The target is an Hpt domain-containing protein from Pedobacter.

Target sequence: MVELEDSMQRPDSHFNFDRMYKYLGNDKESIKEILLMVLDELKLSVQKFEDHIFNGSLQEIKNTAHKLIGTTASVGLEKLCATAKKIEQIKYFDSETLQLLLSKLKTEASLVKKLIKSYLINS

Starting minibinder sequence: SEEEAQEQALKILEFLLSAKKALGDDNGPGLSDGILEKIIEMVRRRVKSGKAALREAEEKLEAIREKGSATRAETKEILEILIKFVRRALAQ

Structure prediction before any mutation:
Amino acid sequence: MVELEDSMQRPDSHFNFDRMYKYLGNDKESIKEILLMVLDELKLSVQKFEDHIFNGSLQEIKNTAHKLIGTTASVGLEKLCATAKKIEQIKYFDSETLQLLLSKLKTEASLVKKLIKSYLINS
Amino acid sequence: SEEEAQEQALKILEFLLSAKKALGDDNGPGLSDGILEKIIEMVRRRVKSGKAALREAEEKLEAIREKGSATRAETKEILEILIKFVRRALAQ
């Protein structure tokens, strides 16, 4: 009962602006530069996941996921971060499971790219 | 101009202090090597620098690259190096 209250958290968001501002401050030029780099890292990470799953390289898949967790957490991409955490926690190579997680990650990354681009245009 | 350079240094200092505070207020992960590299690059570009101080931060970043992400402690250490560098530049 008390334990449940301590562990209850709000749902993960696609892009948590308040968390981003809380952790990176409100200097718009710095945030824009970081977000542009994040767009590039999202593209690269997806390409790396595709290559490593094709090659069956579990440790490289987990390394790619670990890097993506750090990047997405810092800018408030909570759902993308959660999916990357699930990939990092895989204990053995299972192509079916990894392809399903990659598909989820690609869908979220596509949405997040649109949200980041909208933020960059409108802010 | 010297006024514009000081304004840029003050803005990047505020950014660095905010990022360091977030590490103290939240037990989340440290920053990725990509984000740290971008932060170091922004400091180098916006603050007239003595290369030795930024070299220390760059060397610590290179030690992190293999794992793709810094620990909270490693992130804090790099941020503190950068904060000290910017403060010295502002004091001149």
């Amino acid at each position: 009962m008390v334990e449940l209250e301590d562990s209850m958290q709000r749902p993960d968001s696609h892009f948590n602006f308040d968390r981003m501002y809380k952790y990176l401050g409100n200097d718009k030029e710095s945030i824009k530069e970081i977000l542009l780099m994040v767009l590039d890292e999202l593209k690269l990470s997806v390409q790396k996941f595709e290559d490593h799953i094709f090659n069956g390289s579990l440790q490289e898949i987990k390394n790619t996921a670990h890097k993506l967790i750090g990047t997405t957490a810092s800018v408030g991409l909570e759902k993308l971060c959660a999916t990357a955490k699930k990939i990092e926690q895989i204990k053995y190579f299972d192509s079916e499971t990894l392809q399903l997680l990659l598909s989820k990650l690609k869908t979220e990354a596509s949405l997040v790219k649109k949200l980041i681009k909208s933020y960059l245009i409108n802010s | 101009s010297e006024e514009e350079a000081q304004e840029q240094a003050l803005k990047i200092l505020e950014f660095l202090l905010s990022a360091k505070k977030a590490l103290g207020d939240d037990n989340g992960p440290g920053l990725s090597d990509g984000i740290l590299e971008k932060i170091i690059e922004m400091v180098r570009r916006r603050v007239k620098s003595g290369k030795a101080a930024l070299r220390e931060a760059e060397e610590k970043l290179e030690a992190i690259r293999e794992k793709g992400s810094a620990t909270r402690a490693e992130t804090k250490e790099i941020l503190e190096i950068l904060i000290k560098f910017v403060r010295r530049a502002l004091a001149q």

All structures and binding effects described here are computed predictions rather than measurements.

## Mutant 1: position 34

Changing the binder's glycine 34 to serine is expected to enhance affinity. Glycine, in helix 2, only grazes the target's Met37 and Lys67. Serine rests against Met37 and hydrogen bonds to the target's Glu41 and Lys67. A hydroxyl can both donate and accept hydrogen bonds, which probably suits these oppositely charged neighbors. This mutant becomes the baseline, the design on which new mutations are made and judged.

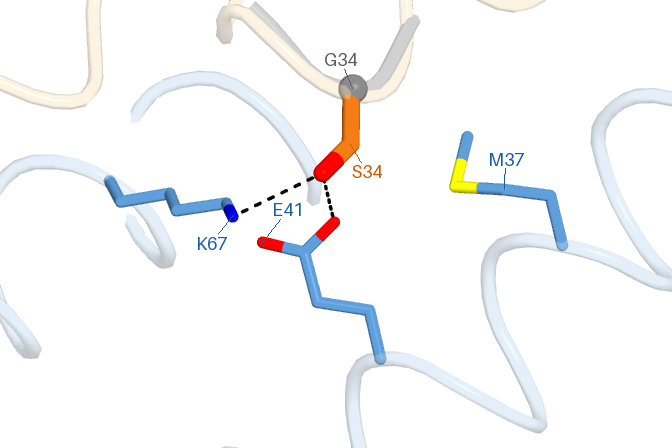
Glycine 34 to serine, with the old side chain in gray, the new one in orange, and target residues Met37, Glu41 and Lys67 in blue. Here and below, any dashes link polar atoms that lie close in one sampled model; only those that persist from model to model count as bonds in the text.

## Mutant 2: positions 22, 35 and 38

Alanine 22 to isoleucine, isoleucine 35 to valine and lysine 38 to glutamine together make a far poorer predicted binder. In the baseline, Ala22 in helix 1 meets the target's Tyr23. In helix 2, Ile35 touches the target's Met37 and Thr71, and Lys38 also leans on Met37. The mutant cannot be placed reliably on the target, so its contacts are unknown, and no single mutation can be blamed.

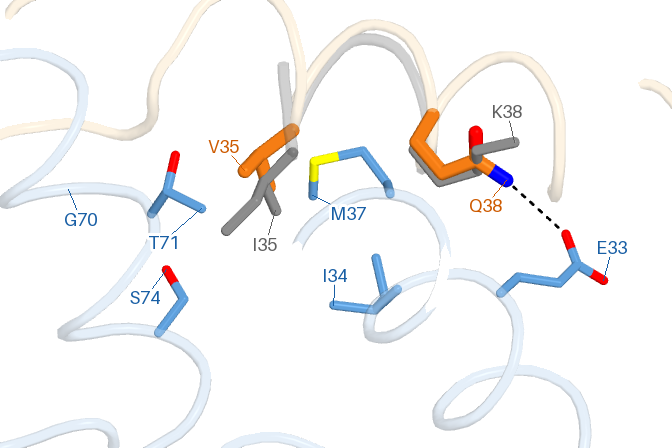
Isoleucine 35 to valine and lysine 38 to glutamine, near the target's Ile34, Met37 and Thr71.

## Mutant 3: positions 12, 31 and 46

Combining isoleucine 12 to aspartate, leucine 31 to isoleucine and arginine 46 to glutamate is expected to reduce affinity sharply. The binder's Ile12 and Leu31 only brush the target, but its Arg46 forms salt bridges with the target's Asp27 and Glu33. Glutamate could turn that attraction into repulsion. This remains a guess, because the mutations come together and yield no dependable binding arrangement. None is kept.

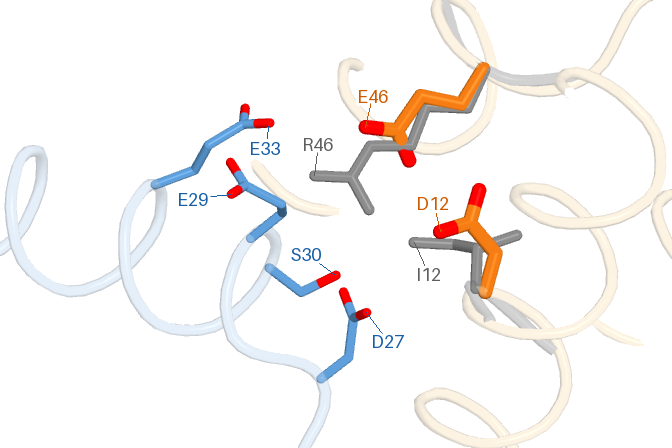
Arginine 46 to glutamate and isoleucine 12 to aspartate, laid onto the baseline's pose beside the target's Asp27, Glu29, Ser30 and Glu33.

## Mutant 4: positions 19, 23 and 35

Alanine 19 to methionine, leucine 23 to methionine and isoleucine 35 to valine give a much better predicted binder. In helix 1, Met19 keeps alanine's backbone hydrogen bond with the target's Tyr23 and adds packing against the adjacent Leu24. The binder's Met23 reaches Tyr23, whereas leucine had no stable contact. Val35, like isoleucine, sits against the target's Met37 and Thr71.

Elsewhere, the binder's Ser18 gains a hydrogen bond to Tyr23's backbone, while its Met42 leaves the target's Ile34. The flexible methionines plausibly help by covering more hydrophobic surface, though the gain belongs to the whole set. All three mutations enter the baseline.

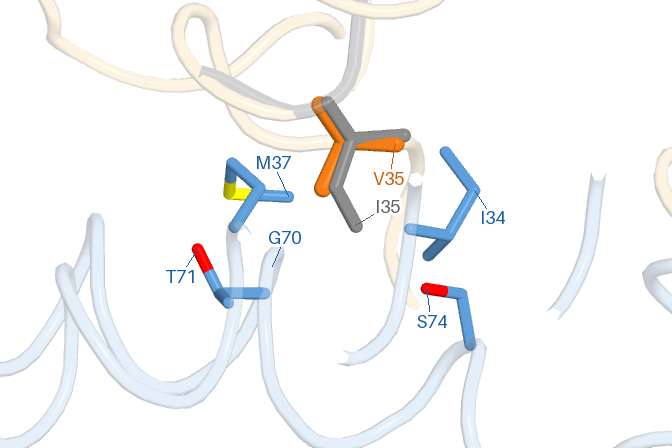
Isoleucine 35 to valine, with the target's Ile34, Met37, Gly70, Thr71 and Ser74.

## Mutant 5: positions 15, 22 and 34

Phenylalanine 15 to tyrosine, alanine 22 to leucine and serine 34 to arginine are expected to reduce affinity greatly. Phe15, in helix 1, nestles against the target's Leu24, Ser30 and Ile34. The more polar tyrosine leaves Ile34, hydrogen bonds to Leu24's backbone and touches the target's Asp27 and Ser30. Leu22 loses alanine's packing against the target's Tyr23, while Arg34 trades serine's hydrogen bonds for packing and a salt bridge with the target's Glu41. The binder also shifts, making causes hard to separate. The baseline stands.

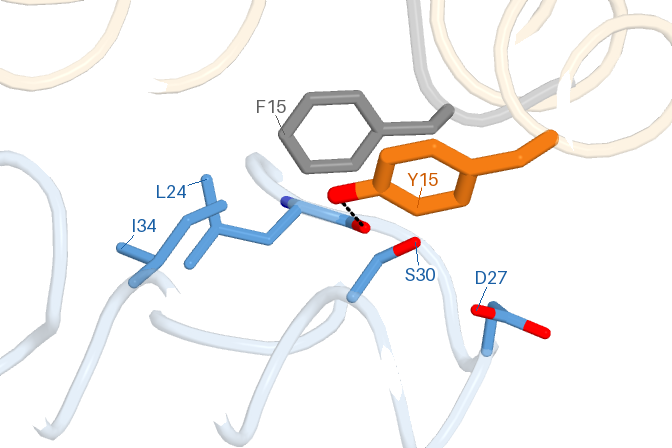
Phenylalanine 15 to tyrosine, among the target's Leu24, Asp27, Ser30 and Ile34.

## Mutant 6: position 39

Isoleucine 39 to methionine, in helix 2, makes a far poorer predicted binder and is dropped. Both side chains merely skim the target's Ile34, and the binder's Met19 even gains contact with the target's Tyr23. The contacts do not explain this result.

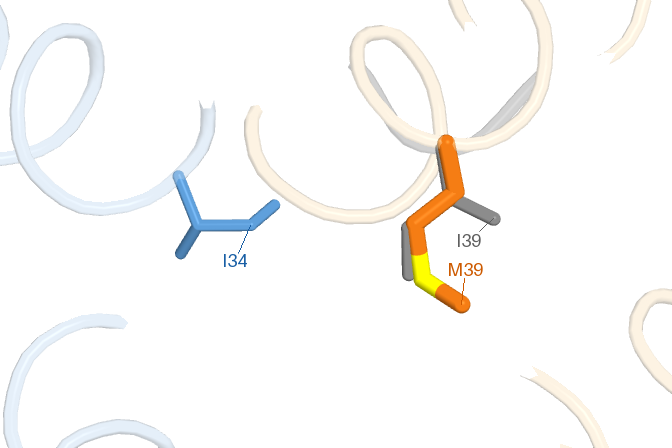
Isoleucine 39 to methionine, beside the target's Ile34.

## Mutant 7: position 22

Alanine 22 to histidine is expected to reduce affinity substantially. Histidine retains the contact with the target's Tyr23, and also touches neighboring Lys22 and hydrogen bonds to its backbone. However, the binder's Ser18, Pro29 and Ser32 all lose contacts. Making room for the ring may disturb the wider fit, so alanine stays.

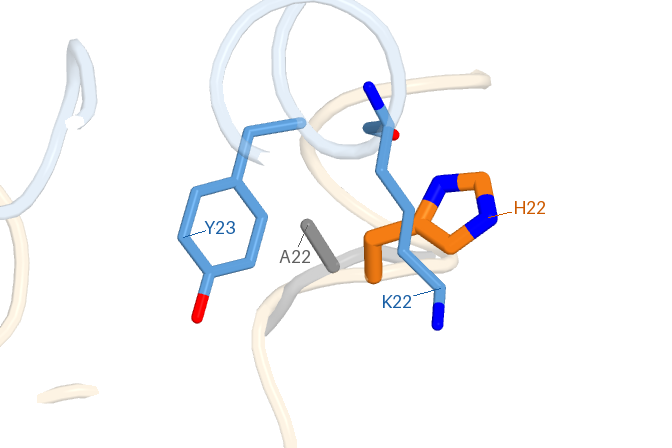
Alanine 22 to histidine, next to the target's Lys22 and Tyr23.

## Mutant 8: position 32

With serine 32 changed to asparagine, the design is a much poorer predicted binder. Ser32, in the loop before helix 2, fits against the target's Lys67, Gly70 and Thr71, hydrogen bonding to Thr71 and, backbone to backbone, to Gly70. Asparagine bonds to Thr71 and Lys67's backbone but loses Gly70, and other binder contacts disappear too. Glycine permits a close approach that a longer side chain may obstruct. Serine remains.

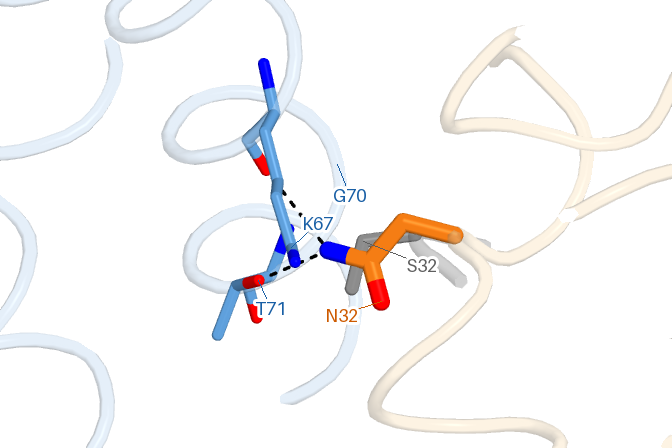
Serine 32 to asparagine, with the target's Lys67, Gly70 and Thr71.

## Mutant 9: position 31

Leucine 31 to serine, in the same loop, is expected to reduce affinity markedly. Leucine lightly touches the target's Gly70 and Ser74, whereas serine hydrogen bonds to Ser74. The binder shifts, gaining contacts with the target's Tyr23 but drawing its own Phe15 off the target's Ser30 and Ile34. Leucine may help shape the loop, and it stays.

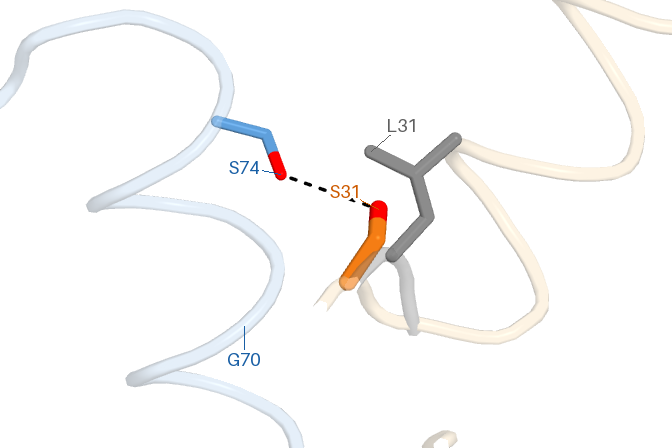
Leucine 31 to serine, near the target's Gly70 and Ser74.

## Mutant 10: position 46

Arginine 46 to threonine yields a far poorer predicted binder. From helix 2, arginine forms salt bridges with the target's Asp27 and Glu33 and a hydrogen bond with its Ser30. Short, neutral threonine makes no lasting contact, which suggests that this acidic patch calls for reach and positive charge. Arginine is retained.

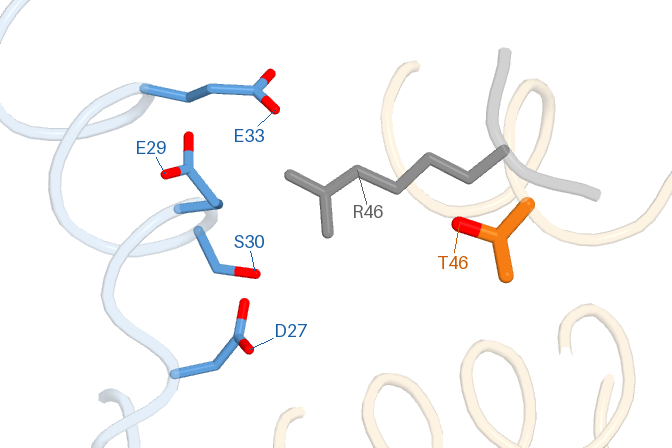
Arginine 46 to threonine, facing the target's Asp27, Glu29, Ser30 and Glu33.

## Mutant 11: position 20

Lysine 20 to glutamine, in helix 1, is expected to enhance affinity. The mutation removes a positive charge, but neither residue consistently touches the target, so the contacts offer no explanation. Gln20 joins the baseline.

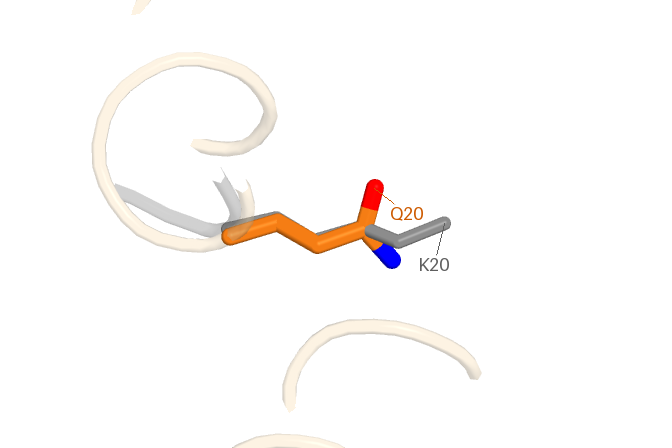
Lysine 20 to glutamine, with no target residue close enough to draw.

## Mutant 12: positions 18, 42 and 59

Serine 18 to aspartate, methionine 42 to leucine and glutamate 59 to arginine produce a poorer predicted binder. Ser18 hydrogen bonds to the target's backbone at Lys22 and Gly25, while aspartate, which lacks serine's donor hydroxyl, lies against the target's Tyr23 instead. Position 42 moves from the target's Ser30 and Glu33 to its Met37 as the binder shifts. Position 59, in helix 3, has no stable target contact either way. The lost hydrogen bonds may matter, but their effect is not isolated. The baseline is unchanged.

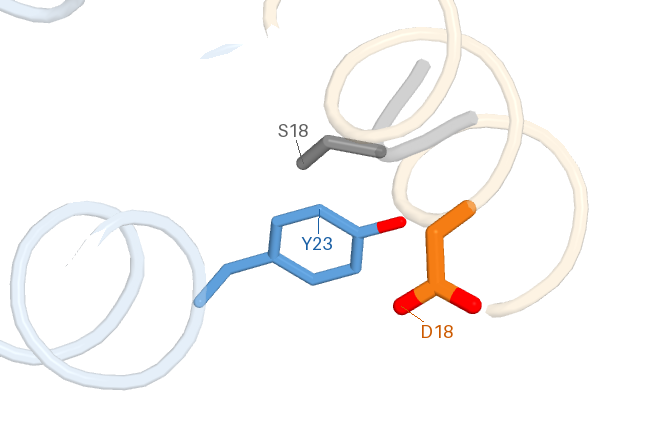
Serine 18 to aspartate near the target's Tyr23, with the old binder laid onto the new pose.

## Mutant 13: position 19

Methionine 19 to serine leaves predicted affinity about the same. Methionine engages the target's Tyr23 and Leu24, whereas serine, in a repositioned binder, hydrogen bonds to the backbone of the target's Ser74. New packing, including the binder's Ile12 against the target's Ser30 and Ile34, may offset the losses. Methionine stays, though it appears replaceable.

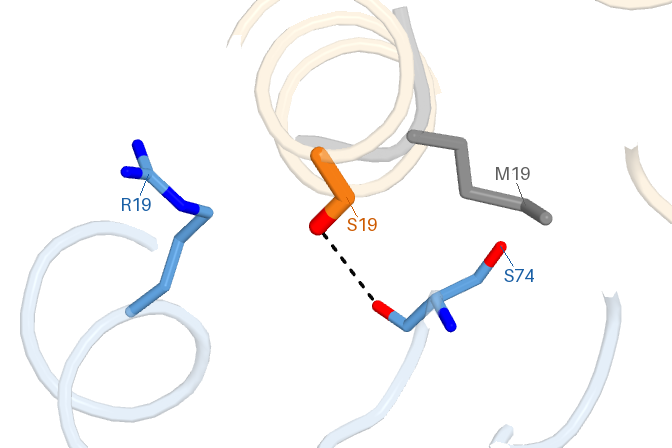
Methionine 19 to serine near the target's Arg19 and Ser74, with the old binder laid onto the new pose.

## Mutant 14: position 31

Leucine 31 to histidine is expected to reduce affinity considerably. Histidine turns a glancing contact with the target's Ser74 into packing and a hydrogen bond, but the binder's Ser18 loses its bonds to the target's backbone. As with serine here, a polar residue seems to gain a local bond at the expense of the wider fit. Leucine is kept.

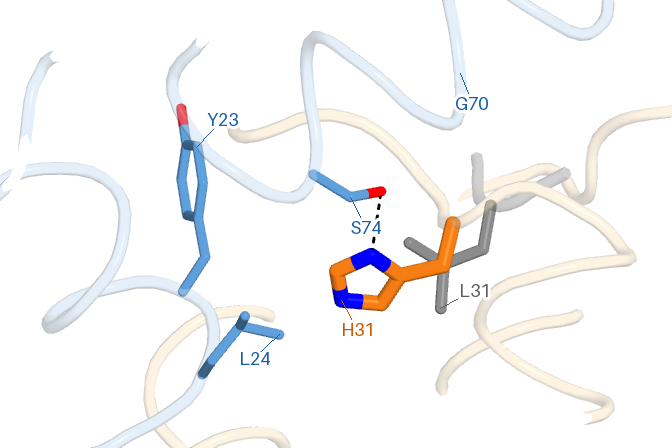
Leucine 31 to histidine, with the target's Tyr23, Leu24, Gly70 and Ser74.

## Mutant 15: position 32

Serine 32 to valine makes a much poorer predicted binder and is set aside. Valine still touches the target's Gly70 and Thr71 but hydrogen bonds to neither, probably because it is branched and lacks a hydroxyl. A new salt bridge from the binder's Lys38 to the target's Glu33 apparently cannot compensate.

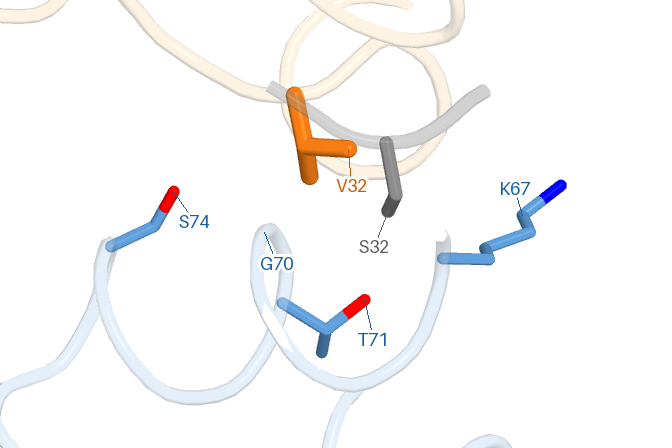
Serine 32 to valine, beside the target's Lys67, Gly70, Thr71 and Ser74.

## Mutant 16: positions 29, 46 and 68

Proline 29 to tryptophan, arginine 46 to asparagine and glycine 68 to tryptophan are expected to reduce affinity. Both tryptophans sit in binder loops: Trp29 keeps the target's Ile69 and exchanges its Ala73 for His66, while Trp68 scarcely reaches the target. Asn46 gives up arginine's salt bridges, a plausible cost given the threonine result, although the whole binder also moves. The baseline holds.

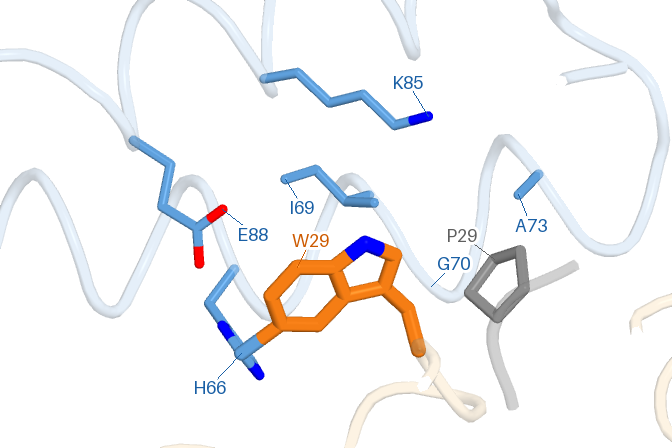
Proline 29 to tryptophan, with target residues including His66, Ile69 and Ala73.

## Mutant 17: position 32

Serine 32 to alanine gives a far poorer predicted binder and is not kept. Alanine touches only the target's Gly70 and makes none of serine's hydrogen bonds. The binder's Asp26 also loses its salt bridge with the target's Arg19. Since even a smaller residue fares badly, the hydroxyl itself probably matters.

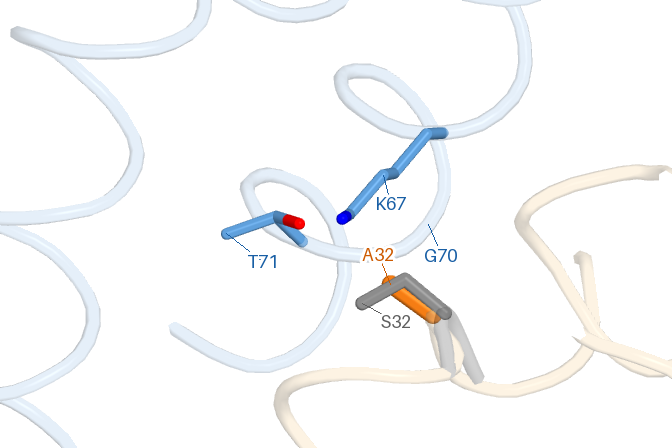
Serine 32 to alanine, with the target's Lys67, Gly70 and Thr71.

## What this target wants

The best design is mutant 11, a far better predicted binder than the start. It carries glycine 34 to serine, alanine 19 to methionine, leucine 23 to methionine, isoleucine 35 to valine and lysine 20 to glutamine, and its interface is modelled with confidence.

Final sequence: SEEEAQEQALKILEFLLSMQKAMGDDNGPGLSDSVLEKIIEMVRRRVKSGKAALREAEEKLEAIREKGSATRAETKEILEILIKFVRRALAQ

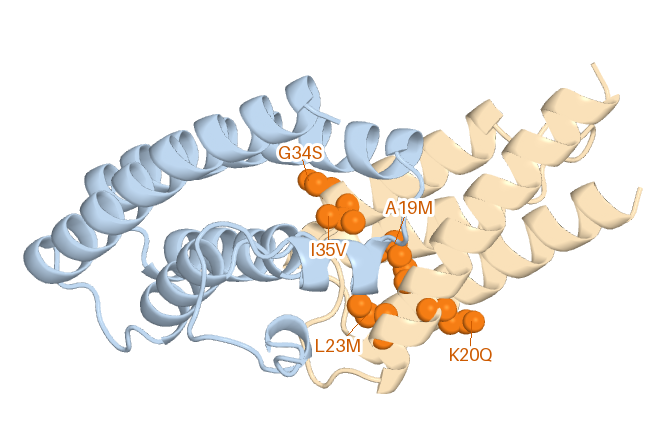
The final complex, with the target in pale blue, the binder in pale orange and side chains that differ from the start as orange spheres.

Along binder helix 1, the predictions favor nonpolar side chains around the target's Tyr23 and Leu24: Phe15, Met19, Met23 and a small Ala22, with Ser18 bonding to the nearby target backbone. The methionines helped only as part of a set with Val35, which meets the target's Met37 and Thr71, and position 19 also tolerates serine.

Around the binder's loop, they favor small hydroxyl side chains, with Ser32 against the target's Gly70 and Thr71, and Ser34 between its Glu41 and Lys67. Farther along helix 2, they favor a long, positive Arg46 facing the target's Asp27 and Glu33.

The predictions argue against replacing the binder's Ser32, removing the positive charge at 46, adding bulk at 22, or placing a polar residue at 31 or methionine at 39. They also favor preserving the overall fit, since several poorer predicted binders gain a local hydrogen bond while losing contacts elsewhere.